Binder mutations against an Actinomycetes nitroreductase domain-containing protein

An alanine offers a binder little more than a methyl group, yet one sits in the middle of this site on a nitroreductase domain-containing protein from Actinomycetes.

Target sequence: MEFSDVLRGRRMVRNYRTDPIPDATVDRIVRMVHRAPSAGFAQGHRIVVVTDPARRAALAAVAEPWYLEHGFEPWISRAPVQLVLGVREASYHERYQEPDKLDAGEEIPWPVPFWWFDAGALLVLLQLAAAEEGLATGFYSPAAPAELASLAEIAGLPADVAVTGVLTVGHPADDPRHDPAKLAGRRKPTTDLVTWLH

Starting minibinder, 81 residues: GIDLKEITKDEDIRILMIGAMQQAKKYSDDEKLIKKFLKNAAKLLEEAKKKGKDSPEEIGKIVADLLKEFKEKGPVFEEIN

The predicted pose of the binder on its target:
């Protein structure tokens, strides 16, 4: 598969076949965490791979009722793999308190909180890695702090790791709600998003 | 609050109850009603597990149906003895 095909094929999927994914395939995808950039190489990323049926159902119970109420397929519970993604902000503070990172003897003030920025980079890297394996992905992240805390508890994450969301992985299934023309009609012109300074 | 160990002895079902409880809290602040909802859900989930009808999708449907009922009926839900 050409890289351009991977880039063009990546989309948010909202239905899956329930066919299991081999652990070796999941391992190849999540090992891309080692390719993910991070400020100062702080490596604040955390991934919990969830294939266990009871824990997959538990994670789905946090978010899927809303989707079912709004006419979606039960895509979260159908996904054979859920990747609970988190960041350890403390990893950045520890790293930037080392002598080579100090600015006038102090840790930088973080005008950009790079733990969230780097989390987005990892998310897309995992999506592309899954697509290269011929798989599809979807993402959910509850808006309420208590719901994020529930995901963290179910995933067994330490208190110093904040959940960013959950990446579902599976074989795509037919989705009656999928309408690519709808998204195409909402895309902003490139000139709104990209500026050239020649 | 609610101690999930008092709701069920099944560890897998207790983990499921974390999310189910959080969703029920969207519709009620009454801990007694939420605890009753969780006990009913645990009973149905234990029965589904015993029958081998406990795929994640099947479990999700049980929870979603119970949440829908809880939302619609509110505090009038009566305990069956």
């Amino acid at each position: 598969m050409e890289f351009s095909d991977v880039l063009r094929g990546r989309r948010m999927v909202r239905n899956y076949r329930t066919d299991p994914i081999p652990d070796a395939t999941v391992d190849r995808i999540v090992r891309m965490v080692h390719r993910a950039p991070s400020a100062g190489f702080a490596q604040g990323h955390r991934i919990v791979v969830v294939t266990d049926p009871a824990r997959r159902a538990a994670l789905a119970a946090v978010a899927e009722p809303w989707y079912l109420e709004h006419g979606f397929e039960p895509w979260i519970s159908r996904a054979p793999v859920q990747l609970v993604l988190g960041v350890r902000e403390a990893s950045y503070h520890e790293r930037y308190q080392e002598p080579d990172k100090l600015d006038a003897g102090e840790e930088i003030p973080w005008p950009v909180p790079f733990w969230w920025f780097d989390a987005g980079a990892l998310l897309v890297l995992l999506q592309l890695a899954a697509a290269e394996e011929g798989l599809a992905t979807g993402f959910y992240s509850p808006a309420a702090p208590a719901e994020l805390a529930s995901l963290a508890e179910i995933a067994g994450l330490p208190a110093d790791v904040a959940v960013t969301g959950v990446l579902t992985v599976g074989h795509p299934a037919d989705d009656p709600r999928h309408d690519p023309a709808k998204l195409a009609g909402r895309r902003k012109p490139t000139t709104d998003l990209v500026t050239w300074l020649h | 609050g609610i101690d999930l160990k008092e709701i069920t002895k099944d560890e897998d079902i207790r983990i499921l109850m974390i999310g189910a409880m959080q969703q029920a809290k969207k519709y009620s602040d009454d801990e007694k009603l939420i605890k009753k909802f969780l006990k009913n859900a645990a009973k149905l989930l234990e029965e589904a597990k015993k029958k081998g009808k406990d795929s994640p999708e099947e479990i999700g449907k049980i929870v979603a149906d119970l949440l829908k009922e809880f939302k619609e009926k509110g505090p009038v839900f009566e305990e069956i003895n």

That alanine is target A57, where binder helices 1 and 3 both meet the target. Nothing here was measured: all structures and effects on binding come from a model. Each mutant is built on and compared with the reference, the best design so far. Mutations always name binder residues.

1. Binder E57, in helix 3, rests against target P74 and R78 and forms a salt bridge with the arginine. What does E57F do? Prediction: The calculation strongly disfavors it. The model cannot place this mutant reliably, so its contacts are unknown. Losing the charge that paired with R78 is a plausible cause.

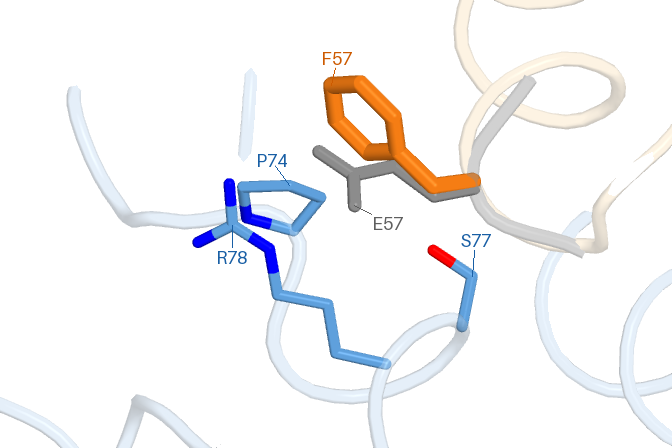
E57F beside target P74, S77 and R78, with the old side chain gray, the new one orange and target residues blue. The close-ups each come from a single predicted structure, whose polar contacts are dashed; the text counts only contacts that most of the models share.

2. Next door, binder P56 lies against target P53, A57 and S77. How does P56W fare? Prediction: It scores far below the reference. No dependable bound arrangement emerges, perhaps because an indole cannot fit where the compact proline ring sits.

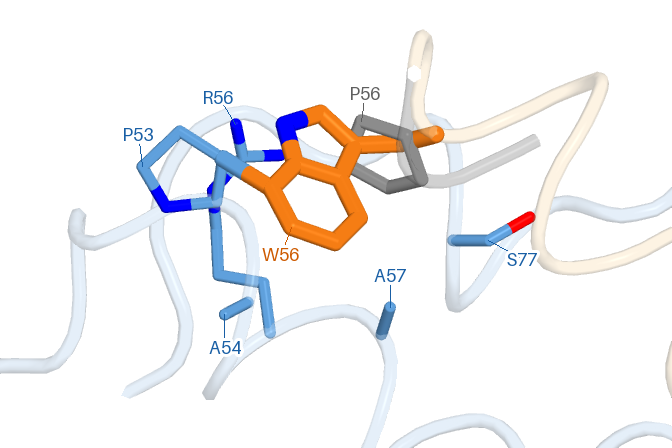
P56W with target P53, A57 and S77.

3. In helix 1, binder I15 touches target R55, A58 and I154. What follows from the isomeric swap I15L? Prediction: The mutation is predicted to improve binding, and this mutant becomes the reference. L15 keeps only the R55 contact, so the contacts do not explain the gain. Leucine's greater preference for helices may contribute.

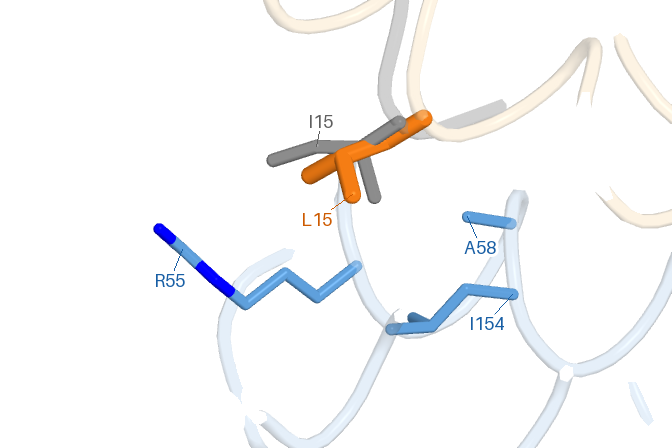
I15L among target R55, A58 and I154.

4. Binder Q23, in helix 1, hydrogen bonds to target E147 and the V62 backbone, while binder E57 pairs with target R78. How does Q23H/E57S compare? Prediction: It is heavily disfavored by the calculation. H23 touches target V62 and bonds to the backbone of A61 and V62, but loses E147. S57 only grazes target S77 and R78. Either lost polar link could be responsible.

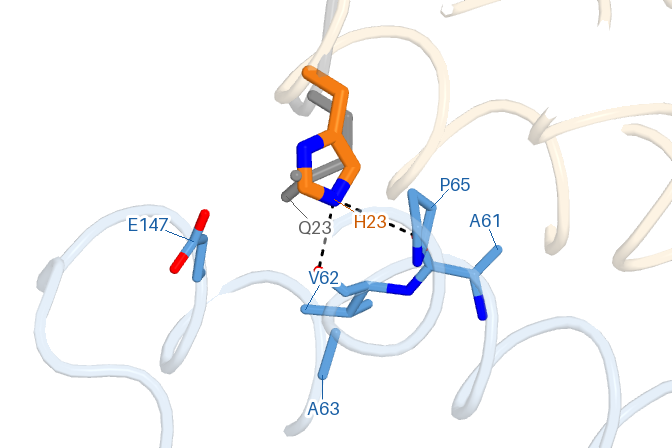
Q23H near target A61, V62 and E147.

5. Binder I18, in helix 1, contacts target S150, E153 and I154, and binder K71, in helix 3, forms a salt bridge with target E69. What is the effect of I18K/K71H? Prediction: The pair is predicted to impair binding severely. The modelled complex is too uncertain to give contacts. Charging a packing position and weakening an ion pair are both possible costs.

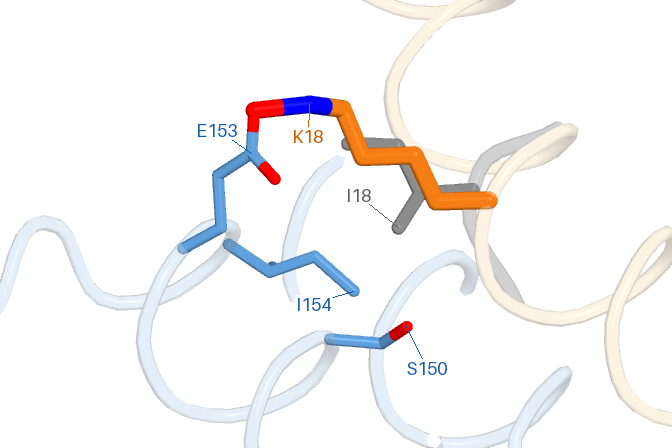
I18K beside target S150, E153 and I154.

6. P56M puts a flexible side chain where the binder's proline meets target P53, A57 and S77. Where does this mutant rank? Prediction: It scores far below the reference. The binder finds no trustworthy placement, which suggests that flexibility cannot replace proline's compact shape or its hold on the backbone.

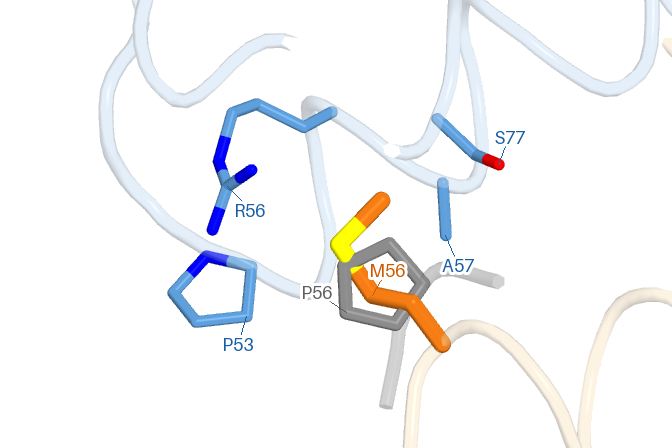
P56M with target P53, R56, A57 and S77.

7. Binder D12, in helix 1, touches target A54, and binder E57 meets target P74 and R78. What happens when D12S/E57D shortens both? Prediction: The calculation disfavors the mutant by a wide margin. S12 hardly reaches A54, while D57 retains both the packing and the salt bridge. The cost may lie in the weaker A54 contact or the shorter acid's geometry, but neither mutation is tested alone.

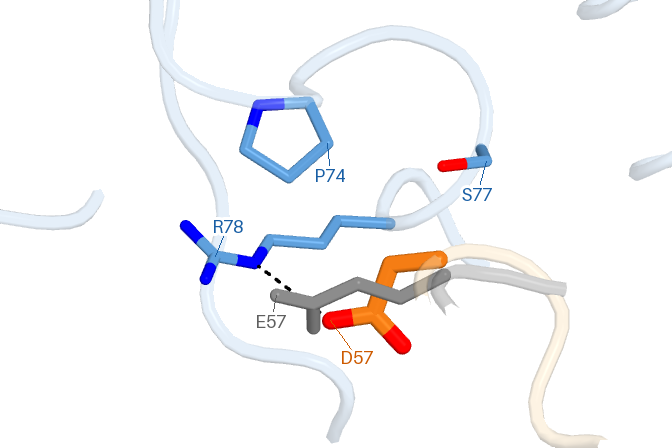
E57D near target P74, S77 and R78.

8. Binder I18 lies against target S150, E153 and I154, and binder P56 against target P53, A57 and S77. How do the aromatic rings of I18Y/P56F fare? Prediction: A large impairment of binding is predicted. The model settles on no reliable complex. This resembles the earlier proline replacements, though Y18 may also contribute.

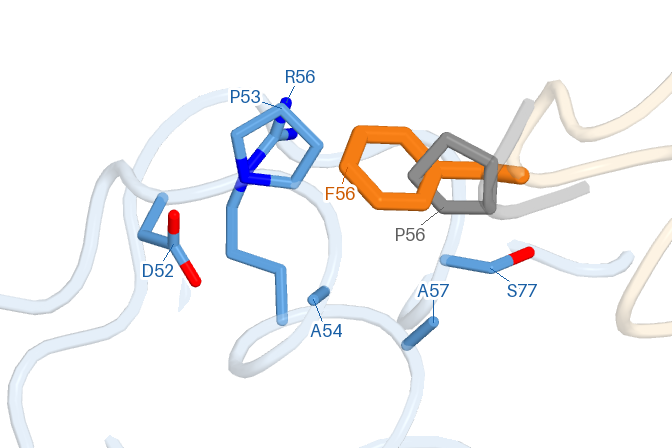
P56F among target P53, A57 and S77.

9. Binder I59, in helix 3, touches target A57. What does I59L do? Prediction: The mutant scores below the reference. L59 makes no lasting contact with the target, so moving the side chain's branch away from the backbone probably spoils the fit against the alanine.

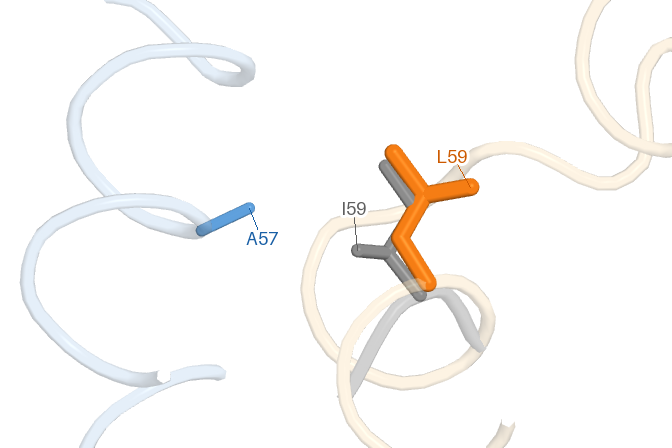
I59L beside target A57.

10. Binder G60, also in helix 3, only brushes target E64 and L68. How does G60I compare? Prediction: It is strongly favored by the calculation and becomes the reference, with I15L retained. I60 lies across target A57, A60, A61 and E64. The small alanines appear to leave room that a hydrophobic side chain can fill, and replacing glycine may also steady the helix.

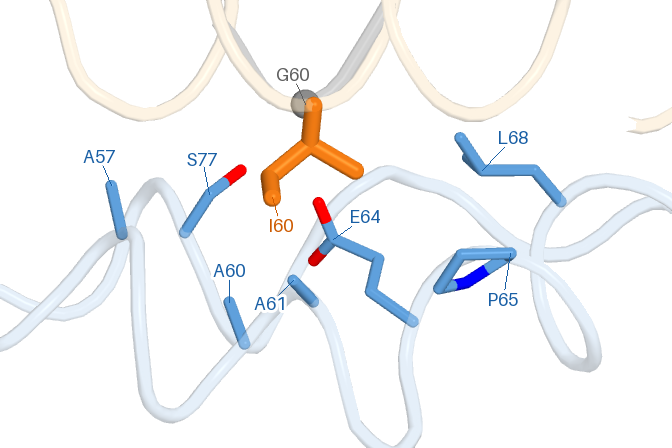
G60I with target A57, A60, A61, E64 and L68.

11. Binder L15 touches target R55, and binder I18 touches target S150, E153 and I154. What comes of L15W/I18K? Prediction: This mutant scores below the reference. W15 reaches target R55, E153 and I154, while K18 keeps only E153, now with a salt bridge. Elsewhere, binder Q23 gains packing against target V62, and binder L16 loses target A61. The new contacts may not repay the lost ones, though the two mutations cannot be separated.

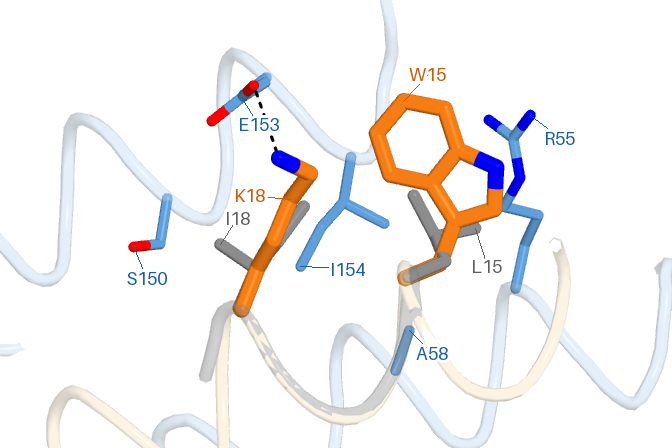
L15W/I18K near target R55, S150, E153 and I154.

12. Binder L16, in helix 1, sits against target A57 and A61, whereas binder K36, in helix 2, has no persistent target contact. What does L16V/K36I do? Prediction: The pair is predicted to improve binding, and both mutations join the reference. V16 contacts target A57 and A58, and I36 stays off the interface. Valine may suit the alanine surface, or I36 may help the binder's own fold.

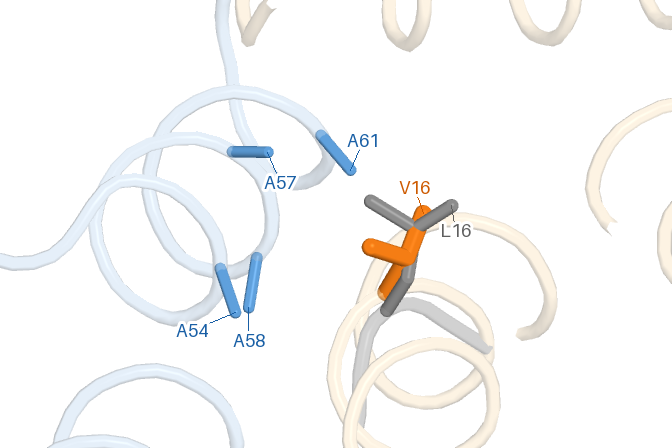
L16V among target A54, A57, A58 and A61.

13. Binder L15 contacts target R55, and binder I59 contacts target A57. Where does L15Q/I59V rank? Prediction: It scores about level with the reference, which stays unchanged. Q15 and V59 keep those same partners. Unless opposing effects cancel, position 15 seems to tolerate a polar residue, and valine supplies the beta branching that leucine lacks at 59.

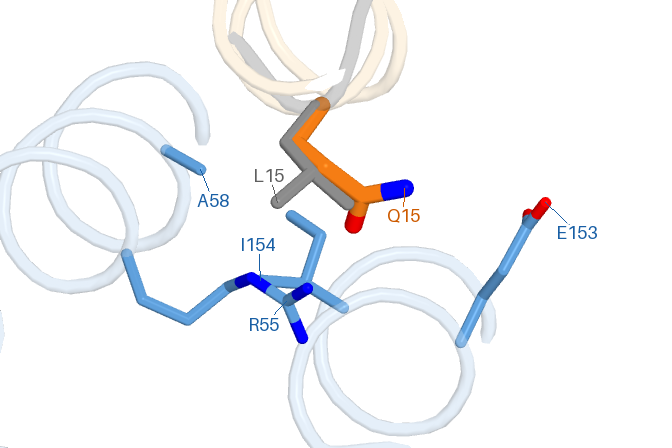
L15Q beside target R55, A58, E153 and I154.

14. In the current reference, binder P56 still meets target P53, A57 and S77. What is the effect of P56Y? Prediction: The calculation sharply disfavors it. The binder's position is again uncertain, consistent with a need for proline's size or rigidity here.

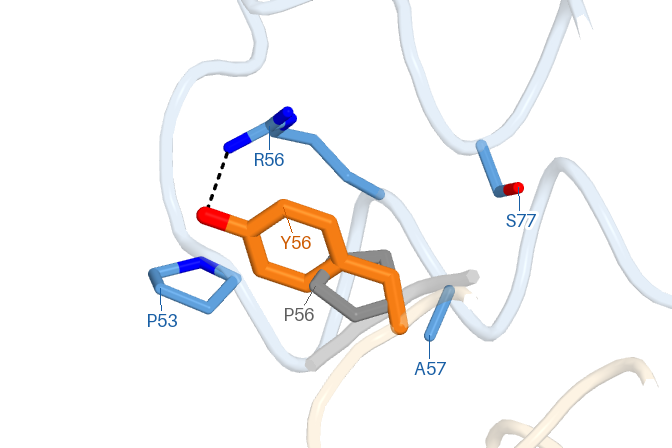
P56Y with target P53, R56, A57 and S77.

15. Binder I60 covers target A57, A60, A61 and E64. How does I60A compare? Prediction: It is predicted to impair binding. The new alanine only skims target E64, L68 and S77. Because alanine suits helices well, isoleucine's advantage probably comes from packing against the target.

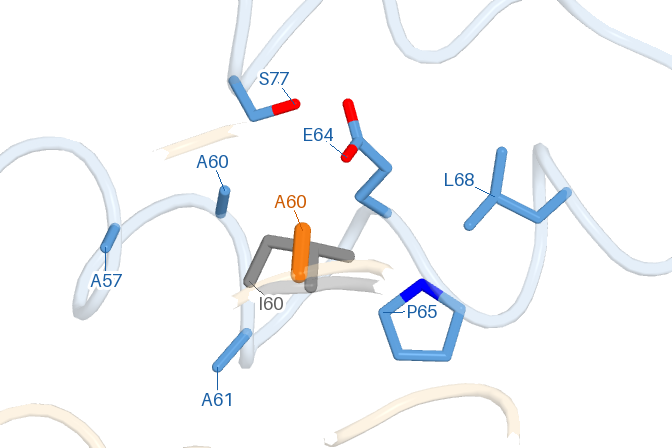
I60A near target A57, A60, A61, E64, L68 and S77.

16. Binder G19, in helix 1, lightly touches target A61 and V62, and binder L67, in helix 3, rests on target P65. What follows from G19W/L67W? Prediction: The mutant scores far below the reference. W19 contacts target A61, V62 and P65 and bonds to the V62 backbone, but W67 leaves P65 and only grazes E69. Binder I18 also loses target I154, and binder Q23 loses its bond to target V62. The added bulk may displace existing contacts, and either ring could be at fault.

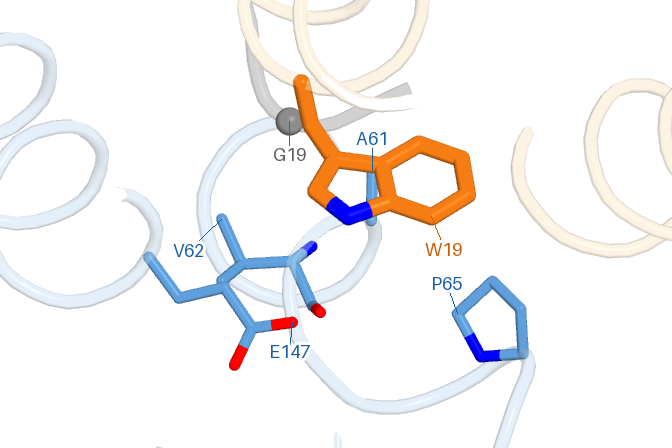
G19W among target A61, V62, P65 and E147.

The best design of the series is mutant 12, which carries I15L/L16V/K36I/G60I. It scores far above the start, and its interface is modelled with confidence.

Final sequence: GIDLKEITKDEDIRLVMIGAMQQAKKYSDDEKLIKIFLKNAAKLLEEAKKKGKDSPEEIIKIVADLLKEFKEKGPVFEEIN

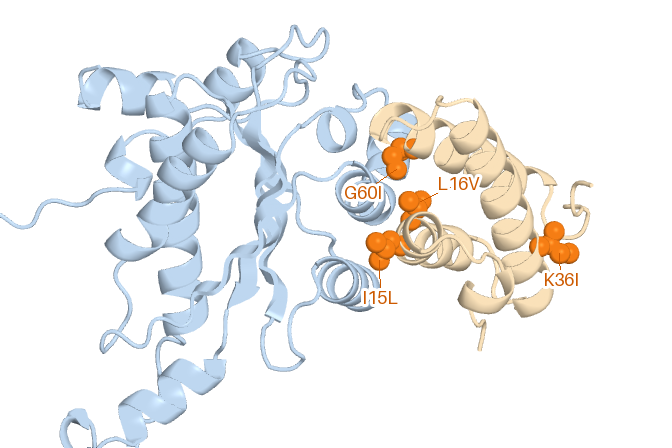
The whole final complex, with the target pale blue, the binder pale orange and side chains that differ from the start as orange spheres.

The predictions favor a binder that covers the target's alanine-rich helix with closely fitting aliphatic side chains. In binder helix 3, that means proline at 56, a beta-branched residue at 59 and isoleucine at 60, with A64 and L67 against target P65. In helix 1, leucine is favored over isoleucine at 15, where glutamine also seems tolerated. Binder V16, favored together with I36, covers target A57 and A58, while binder D12 meets target A54 and binder I18 meets target S150, E153 and I154.

Around this core, the favored designs keep their polar partners: binder E57 with target R78, binder K71 with target E69, binder K26 with target E147, and binder Q23 with target E147 and the V62 backbone.

The calculation disfavors large replacements at binder position 56, phenylalanine at 57, leucine at 59, and glycine or alanine at 60. Shorter residues at 57, lysine at 18, histidine at 23 or 71, and tryptophan at 15, 19 or 67 also call for caution, although each appears only in disfavored double mutants.